# Substitutions in a minibinder against an AraC-type DNA-binding protein

The starting design was a 66-residue minibinder that lay with two helices against an AraC-type DNA-binding protein from Eubacteriales. All structures and changes in binding described here were computed, and none was measured in the laboratory.

Target sequence: MIYQNEFLVNHHELYTLIYNGNLKTALLVFAEHCNQLEQVSLQQIRLYLSSLNHGIYNYILINEMISLHDCCVKNDQLLLQCSSTNFHTIGKTILINYSNCKEYLIEKHENEHIKKAIIYIHNHLGDTLSLQSVCEAINLNHCYLCDLFKREVHMTFSEYVLQQRINLAKQLLRTTNLSMTFIAMRCGFNTVSYFSTCFKKVEGVTPSSIKRG

Starting binder sequence: RALRLFLELLRQGVEVRNALERFKFYQRARRRGEGVDPEVFRQIRAELFRLRRRLRRSFRRYLRER

Backbone model:
């Protein structure tokens, strides 16, 4: 309803500003929206603010897999008291509550750390890799990264590295004429024998059955 | 039309949240060594990511229809 009114259609900018930690700009944009909200019914104001609250919640859930359920519920409860005289304050509070949510800030920071670890691993699959060497490369505590990796990647470091090496090997087997020996070495395996054994365990078939050459 | 898309977005958000909580529950149980069937865990993970993709598509549609 409010969404089809030309004065009230642009929540998306607020979602991205809060997502990116840009509270100051988000408050300025919301203040501009408030000038338009003064021209519409209280019911439309409540719909706008409800859609803002749930839009931010879903945007963060989609992009980070972080559920800020308690923050969303807290903000829905504030909306029960929304009036024509306090909606500016309620809207600002919604934005502030998401921006200052410690759970979100901690989990988003952890997501950034795991992304760095994954990028490093993928760029070094052909090299010797250990959890220690990744920690040293991205300057993180070993125990912290170990726990974070299991929580967020859902497998051990060794399991993850093995799967990624086999995925790379599968790609090379399907798209190149490289020898079995070269593919094994390129993917960080010390011997073709060990490579073949690991590949069969992960894929259910031998590397030879996939190889084009 | 916009209202209908928004209400659908809310419904899908709840589904993703519930699937995420199920995934976290079984992930914790698996870490503790409790006998989590690997096939059941795979299905829970697959369902979570399927629901997330659907929510993302619906969210993009909602934003575009304005």
């Amino acid at each position: 309803m409010i969404y089809q009114n030309e004065f009230l259609v642009n929540h998306h900018e607020l979602y991205t500003l809060i997502y990116n930690g840009n509270l100051k700009t988000a408050l300025l944009v919301f203040a501009e929206h408030c000038n338009q909200l003064e021209q519409v019914s209280l019911q439309q104001i409540r719909l706008y603010l409800s859609s803002l609250n749930h839009g931010i919640y879903n945007y963060i859930l989609i992009n980070e897999m972080i559920s800020l359920h308690d923050c969303c519920v807290k903000n829905d409860q504030l909306l029960l008291q929304c009036s024509s005289t306090n909606f500016h304050t309620i809207g600002k509070t919604i934005l502030i509550n998401y921006s200052n949510c410690k759970e979100y800030l901690i989990e988003k920071h952890e997501n950034e750390h795991i992304k760095k670890a994954i990028i490093y691993i993928h760029n070094h699959l052909g090299d010797t890799l250990s959890l220690q060497s990744v920690c040293e490369a991205i300057n993180l505590n070993h125990c912290y990264l170990c726990d974070l990796f299991k929580r967020e990647v859902h497998m051990t470091f060794s399991e993850y590295v093995l799967q990624q090496r086999i995925n790379l090997a599968k790609q090379l087997l399907r798209t190149t004429n490289l020898s079995m020996t070269f593919i094994a070495m390129r993917c960080g395996f010390n011997t073709v024998s060990y490579f073949s054994t690991c590949f069969k365990k992960v894929e259910g078939v031998t590397p030879s059955s996939i190889k084009r050459g | 039309r916009a209202l209908r898309l928004f209400l659908e977005l809310l419904r899908q958000g709840v589904e993703v949240r519930n699937a995420l909580e199920r995934f976290k529950f079984y992930q914790r149980a698996r870490r503790r060594g409790e006998g989590v069937d690997p096939e059941v865990f795979r299905q829970i993970r697959a369902e979570l990511f399927r629901l997330r993709r659907r929510l993302r598509r619906s969210f993009r549609r909602y934003l575009r229809e304005r």

Along the binder's first helix, F6, L10, V16 and R17 met target S51, H54, L61 and H69, respectively, while F23 and Q27 lay against target H154. On the second helix, L48, F49, R52, L55 and R56 covered target I62 and M65, and F59 sat among target Y15, G55, Y59 and I62. Binder A2, Y62 and R66 all touched target Y3.

Each design was made from the current lead, the best design up to that point, and compared with it. Residues belong to the binder unless marked as the target's.

## 1. F6→S

Predicted engagement of the target by the F6→S variant waned. The phenylalanine, early in the first helix, had rested on target S51, and with serine the binder could not be placed reliably. A side chain this small probably could not replace the surface that the ring had buried. The starting design remained the lead.

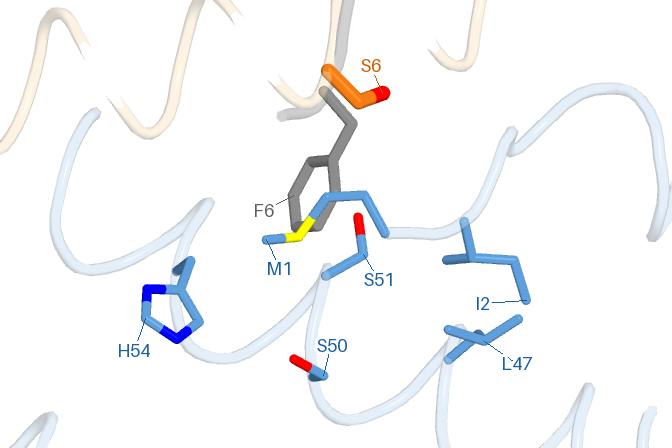
F6→S near target L47, S50, S51 and H54, with the old side chain in gray, the new one in orange and target residues in blue. Throughout, dashed lines are the polar contacts of just the one model drawn; the discussion ignores those that don't recur across predictions.

## 2. Y62→F + L63→V

For Y62→F + L63→V, the computed verdict was a gain. Both positions lie near the end of the second helix. Y62 had packed against target Y3, whereas phenylalanine, lacking the hydroxyl, only grazed target Y15 and S51. The shorter valine kept leucine's contact with target H12.

Elsewhere, F41 reached target H154 and F59 added target N58, suggesting that the binder had settled a little differently. Neither substitution could be credited alone, and both were carried forward in the new lead.

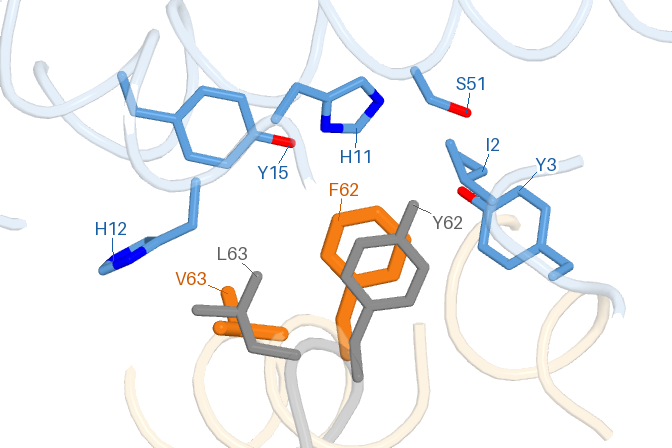
Y62→F + L63→V with target Y3, H12, Y15 and S51.

## 3. A2→L + F6→Q + L20→Y

The binder with A2→L + F6→Q + L20→Y was predicted to bind far more weakly than the current lead, and its position on the target was uncertain. In the lead, A2 touched target Y3, F6 spread across target L47, S50, S51 and H54, and L20 brushed target L61, M65 and S67. Loss of the ring at position 6 was a plausible cause, given design 1, although added bulk at 2 or 20 could also have interfered. The substitutions were discarded.

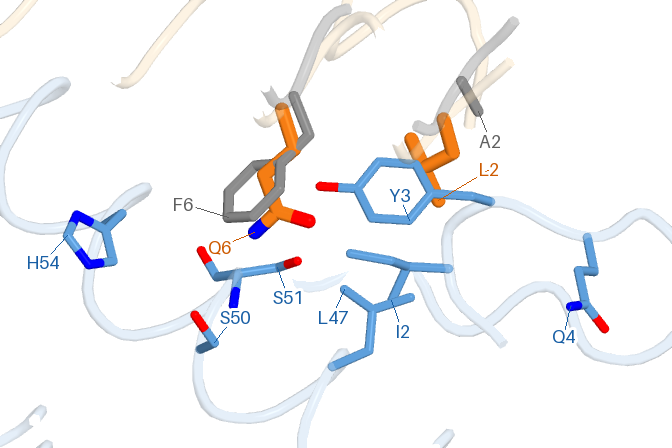
F6→Q and A2→L, laid onto the earlier design's pose, near target Y3, L47, S50, S51 and H54.

## 4. L48→I + R56→Y

Swapping in L48→I + R56→Y was predicted to leave a much weaker binder, with no dependable binding arrangement. L48 had packed on target M65, and R56 had both lain against target I62 and hydrogen-bonded to its backbone. A rigid ring may have fitted poorly where a flexible chain had been, or the β-branched isoleucine may have disturbed helix packing. The two effects could not be separated, and neither substitution was kept.

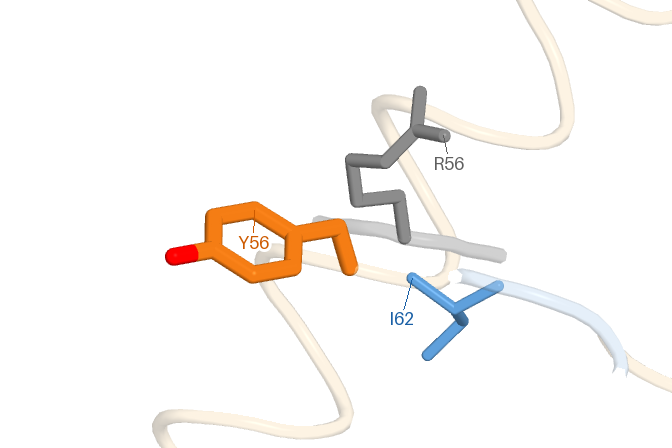
R56→Y beside target I62.

## 5. R56→K + F62→W

Predicted engagement by the R56→K + F62→W variant persisted essentially unchanged. Lysine kept the packing on target I62 but lost arginine's backbone hydrogen bond. Tryptophan lay more fully against target Y15 and S51 than phenylalanine had. Either both changes mattered little or they offset each other, and the lead was retained.

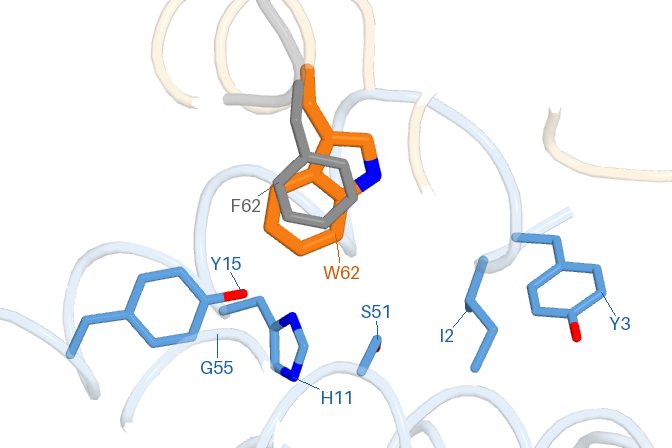
F62→W near target Y15, S51 and G55.

## 6. L20→M + R52→G + F62→S

For L20→M + R52→G + F62→S, the computed verdict was a large loss, and no trustworthy complex emerged. L20 and F62 had touched the target only lightly, but R52 had hydrogen-bonded to the backbone of target I62 and packed on target M65. Glycine removes that side chain and tends to destabilize helices, making it a likely, though unproven, contributor. All three substitutions were dropped.

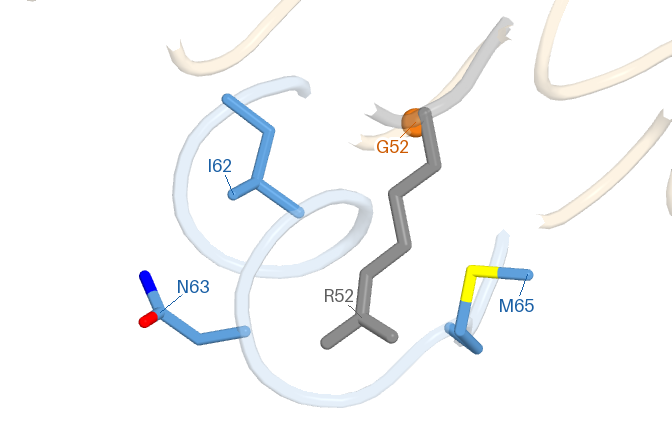
R52→G, laid onto the earlier design's pose, beside target I62, N63 and M65.

## 7. R17→E

The binder with R17→E was expected to bind more weakly than the current lead. Arginine, in the middle of the first helix, had packed on and hydrogen-bonded to target H69. Glutamate bonded instead to target Y57 and S67, and R30 gained a hydrogen bond to the backbone of target H154. With new bonds replacing the old, the contacts did not clearly explain the decline. R17 was kept.

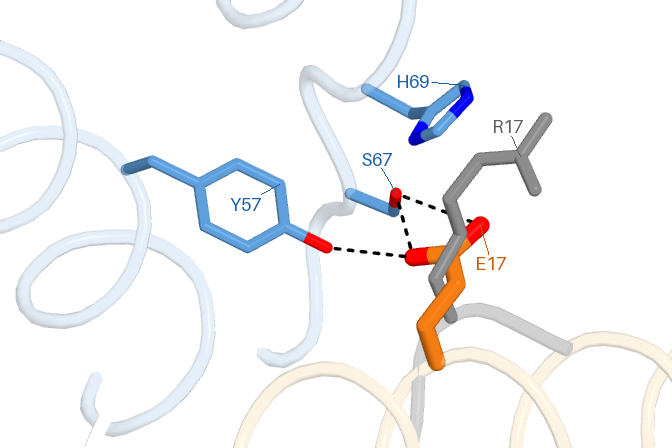
R17→E among target Y57, S67 and H69.

## 8. R31→E + R56→K

Swapping in R31→E + R56→K was predicted to leave an about equally good binder. R31 had packed against target R151, bringing two positive charges together. Glutamate removed that pairing but made only glancing contact and no salt bridge. Lysine again packed on target I62 without the backbone hydrogen bond, so designs 5 and 8 together suggested that this bond was dispensable. The lead did not change.

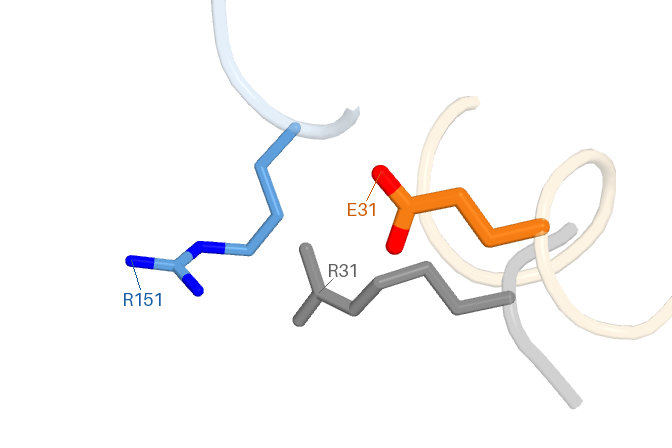
R31→E next to target R151.

## 9. F6→A + L9→I + Q27→R

Predicted engagement by the F6→A + L9→I + Q27→R variant fell sharply, leaving its placement unresolved. In the lead, F6 covered the patch around target S51, L9 rested on target N58, and Q27 hydrogen-bonded to the backbone of target R151 while packing on target H154. Alanine removed the ring at position 6, and arginine brought another positive charge toward target R151. Either could have been costly, and isoleucine's share was unknown. None was carried forward.

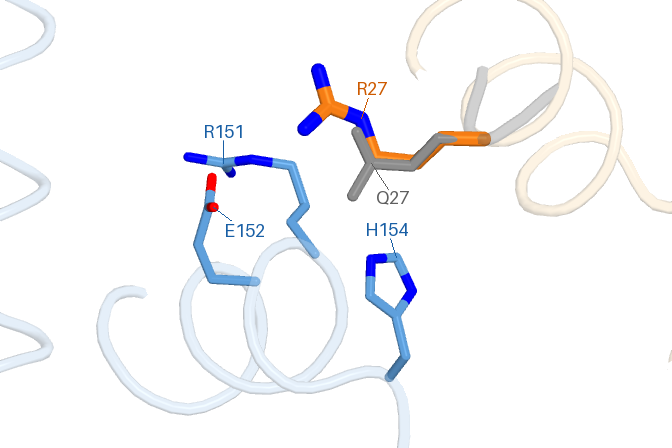
Q27→R, laid onto the earlier design's pose, near target R151, E152 and H154.

## 10. F59→V

For F59→V, the computed verdict was a large loss, with no well-defined complex. The phenylalanine had projected from the second helix into a site formed by target Y15, G55, N58, Y59 and I62. Because glycine has no side chain, target G55 probably left a hollow that a ring could fill and valine could not. Hydrophobic character alone appeared insufficient, and F59 stayed.

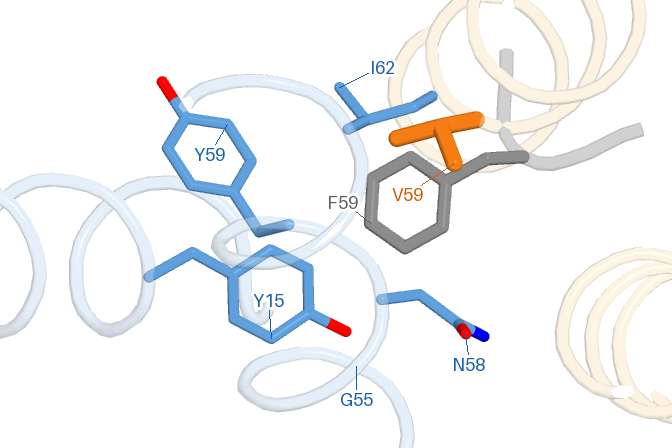
F59→V among target Y15, G55, N58, Y59 and I62.

## 11. A2→V + F6→Y + L9→V

The binder with A2→V + F6→Y + L9→V was predicted to bind far more strongly than the current lead. Tyrosine kept a ring against target S51 and H54 and added hydrogen bonds to both the side chain and backbone of target S50. V9 packed on target N58 as leucine had, while V2 lost alanine's contact with target Y3 and found no steady partner.

An aromatic ring with a polar tip suited this serine-lined patch and offered the likeliest explanation, although tyrosine was not tested alone. All three substitutions entered the new lead.

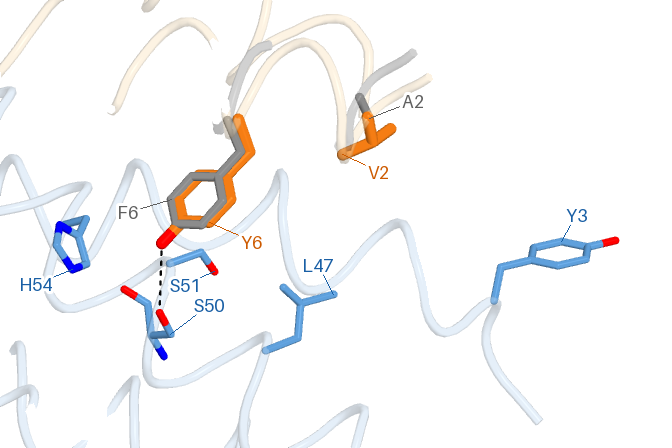
F6→Y and A2→V with target Y3, L47, S50, S51 and H54.

## 12. L20→D + V63→S

Swapping in L20→D + V63→S was predicted to leave a far weaker binder, which could not be positioned with any certainty. L20 had skirted target L61, M65 and S67, and V63 had packed on target H12. Placing a charge beside leucine and methionine may have been unfavorable, and serine offered less nonpolar surface to the histidine. Which mattered more was unknown, and both were discarded.

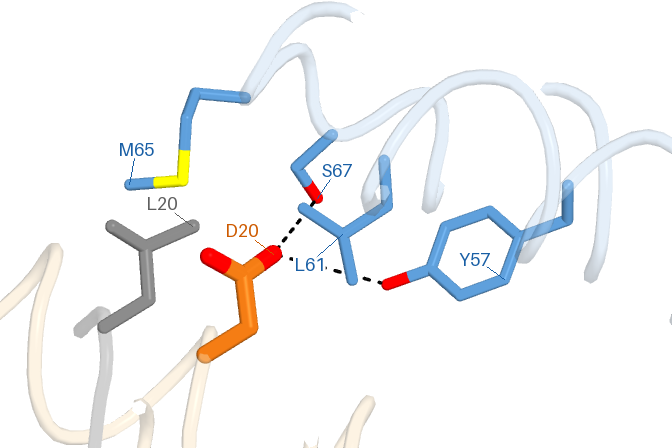
L20→D near target Y57, L61, M65 and S67.

## 13. R66→L

Predicted engagement of the target by the R66→L variant intensified. In the lead, the C-terminal arginine lay against target L8 and V9. Leucine instead packed on target F7, N10 and H11, and its backbone hydrogen-bonded to target N5. Farther away, R31 gained a hydrogen bond to the backbone of target R151. A compact nonpolar side chain plausibly nestled into the target's N-terminal loop better than a long charged one. This design became the lead.

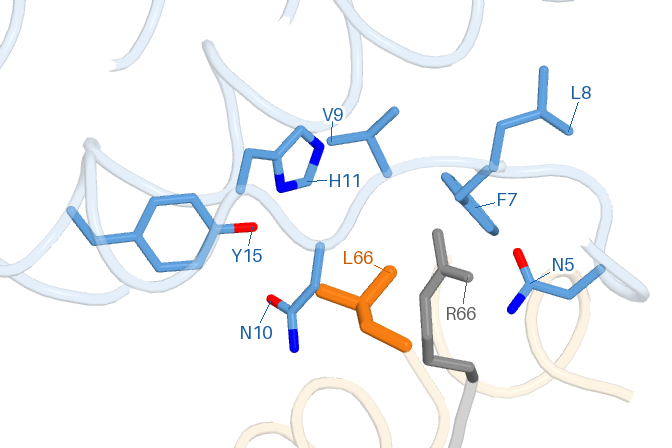
R66→L beside target N5, F7, L8, V9, N10 and H11.

## 14. L10→N + L48→F

For L10→N + L48→F, the computed verdict was neutral. Asparagine preserved leucine's packing on target H54 and added a hydrogen bond to target N58, while phenylalanine took over the contact with target M65. However, Q27 and R31 both lost their hydrogen bonds to the backbone of target R151, so gains and losses may have balanced. Neither substitution was adopted.

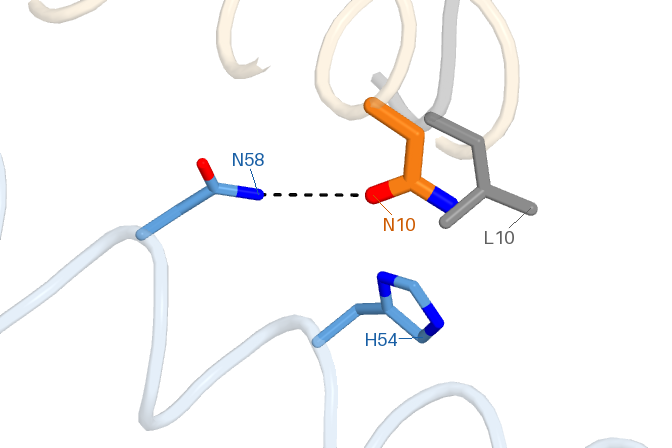
L10→N with target H54 and N58.

## 15. R17→D

The binder with R17→D was expected to bind about as well as the current lead. Aspartate exchanged the contacts with target H69 for hydrogen bonds to target Y57 and S67, and R31 lost its bond to the backbone of target R151. Glutamate had made the same exchange in design 7 and fared worse, so neither negative charge nor loss of target H69 sufficed to explain that result. Side-chain length or the different lead may have mattered. R17 was retained.

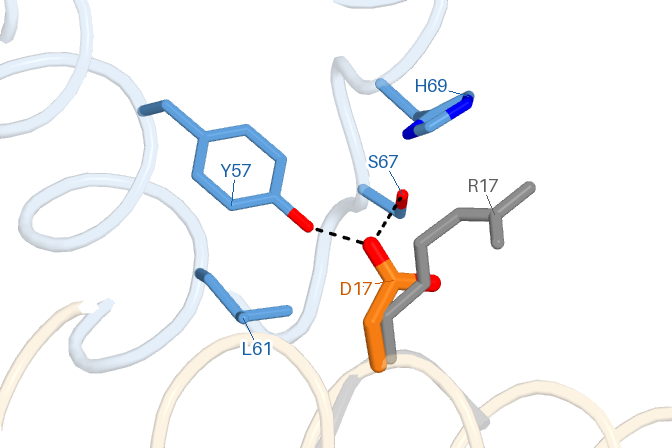
R17→D among target Y57, L61, S67 and H69.

## Final design

Design 13 was the best overall and was predicted to bind far more strongly than the starting design, through a confidently modelled interface. It carried A2→V + F6→Y + L9→V + Y62→F + L63→V + R66→L. In this complex, V2, Y6, F62 and L66 gathered around target F7, and K24 formed a salt bridge with target E107.

Final binder sequence: RVLRLYLEVLRQGVEVRNALERFKFYQRARRRGEGVDPEVFRQIRAELFRLRRRLRRSFRRFVREL

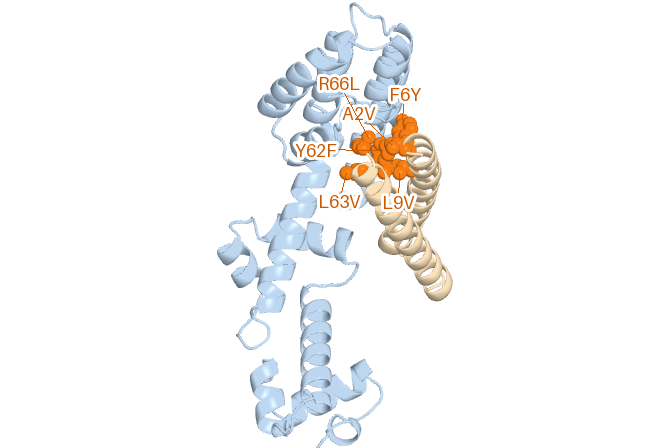
The whole final complex, with the target in pale blue, the binder in pale orange and side chains that differ from the start as orange spheres.

## What the predictions favor for this target

The predictions favored two aromatic anchors: phenylalanine at binder position 59, over target G55, and a ring at position 6, against target S51 and H54. The best design used tyrosine at 6, which also hydrogen-bonded to target S50. Leucine was preferred to arginine at position 66, against the target's N-terminal loop.

Supporting contacts came from nonpolar side chains and long arginines around target I62 and M65, Q27 beside target R151 and H154, and V63 on target H12. There appeared to be room for lysine at 56, tryptophan at 62, aspartate at 17, glutamate at 31, and asparagine at 10 with phenylalanine at 48, though these designs brought no predicted gain.

The clearest things to avoid were shrinking either anchor and placing glutamate at 17. Replacing L20, or introducing G52, Y56, R27 or S63, also accompanied large predicted losses, but only in combinations, so those warnings remained tentative.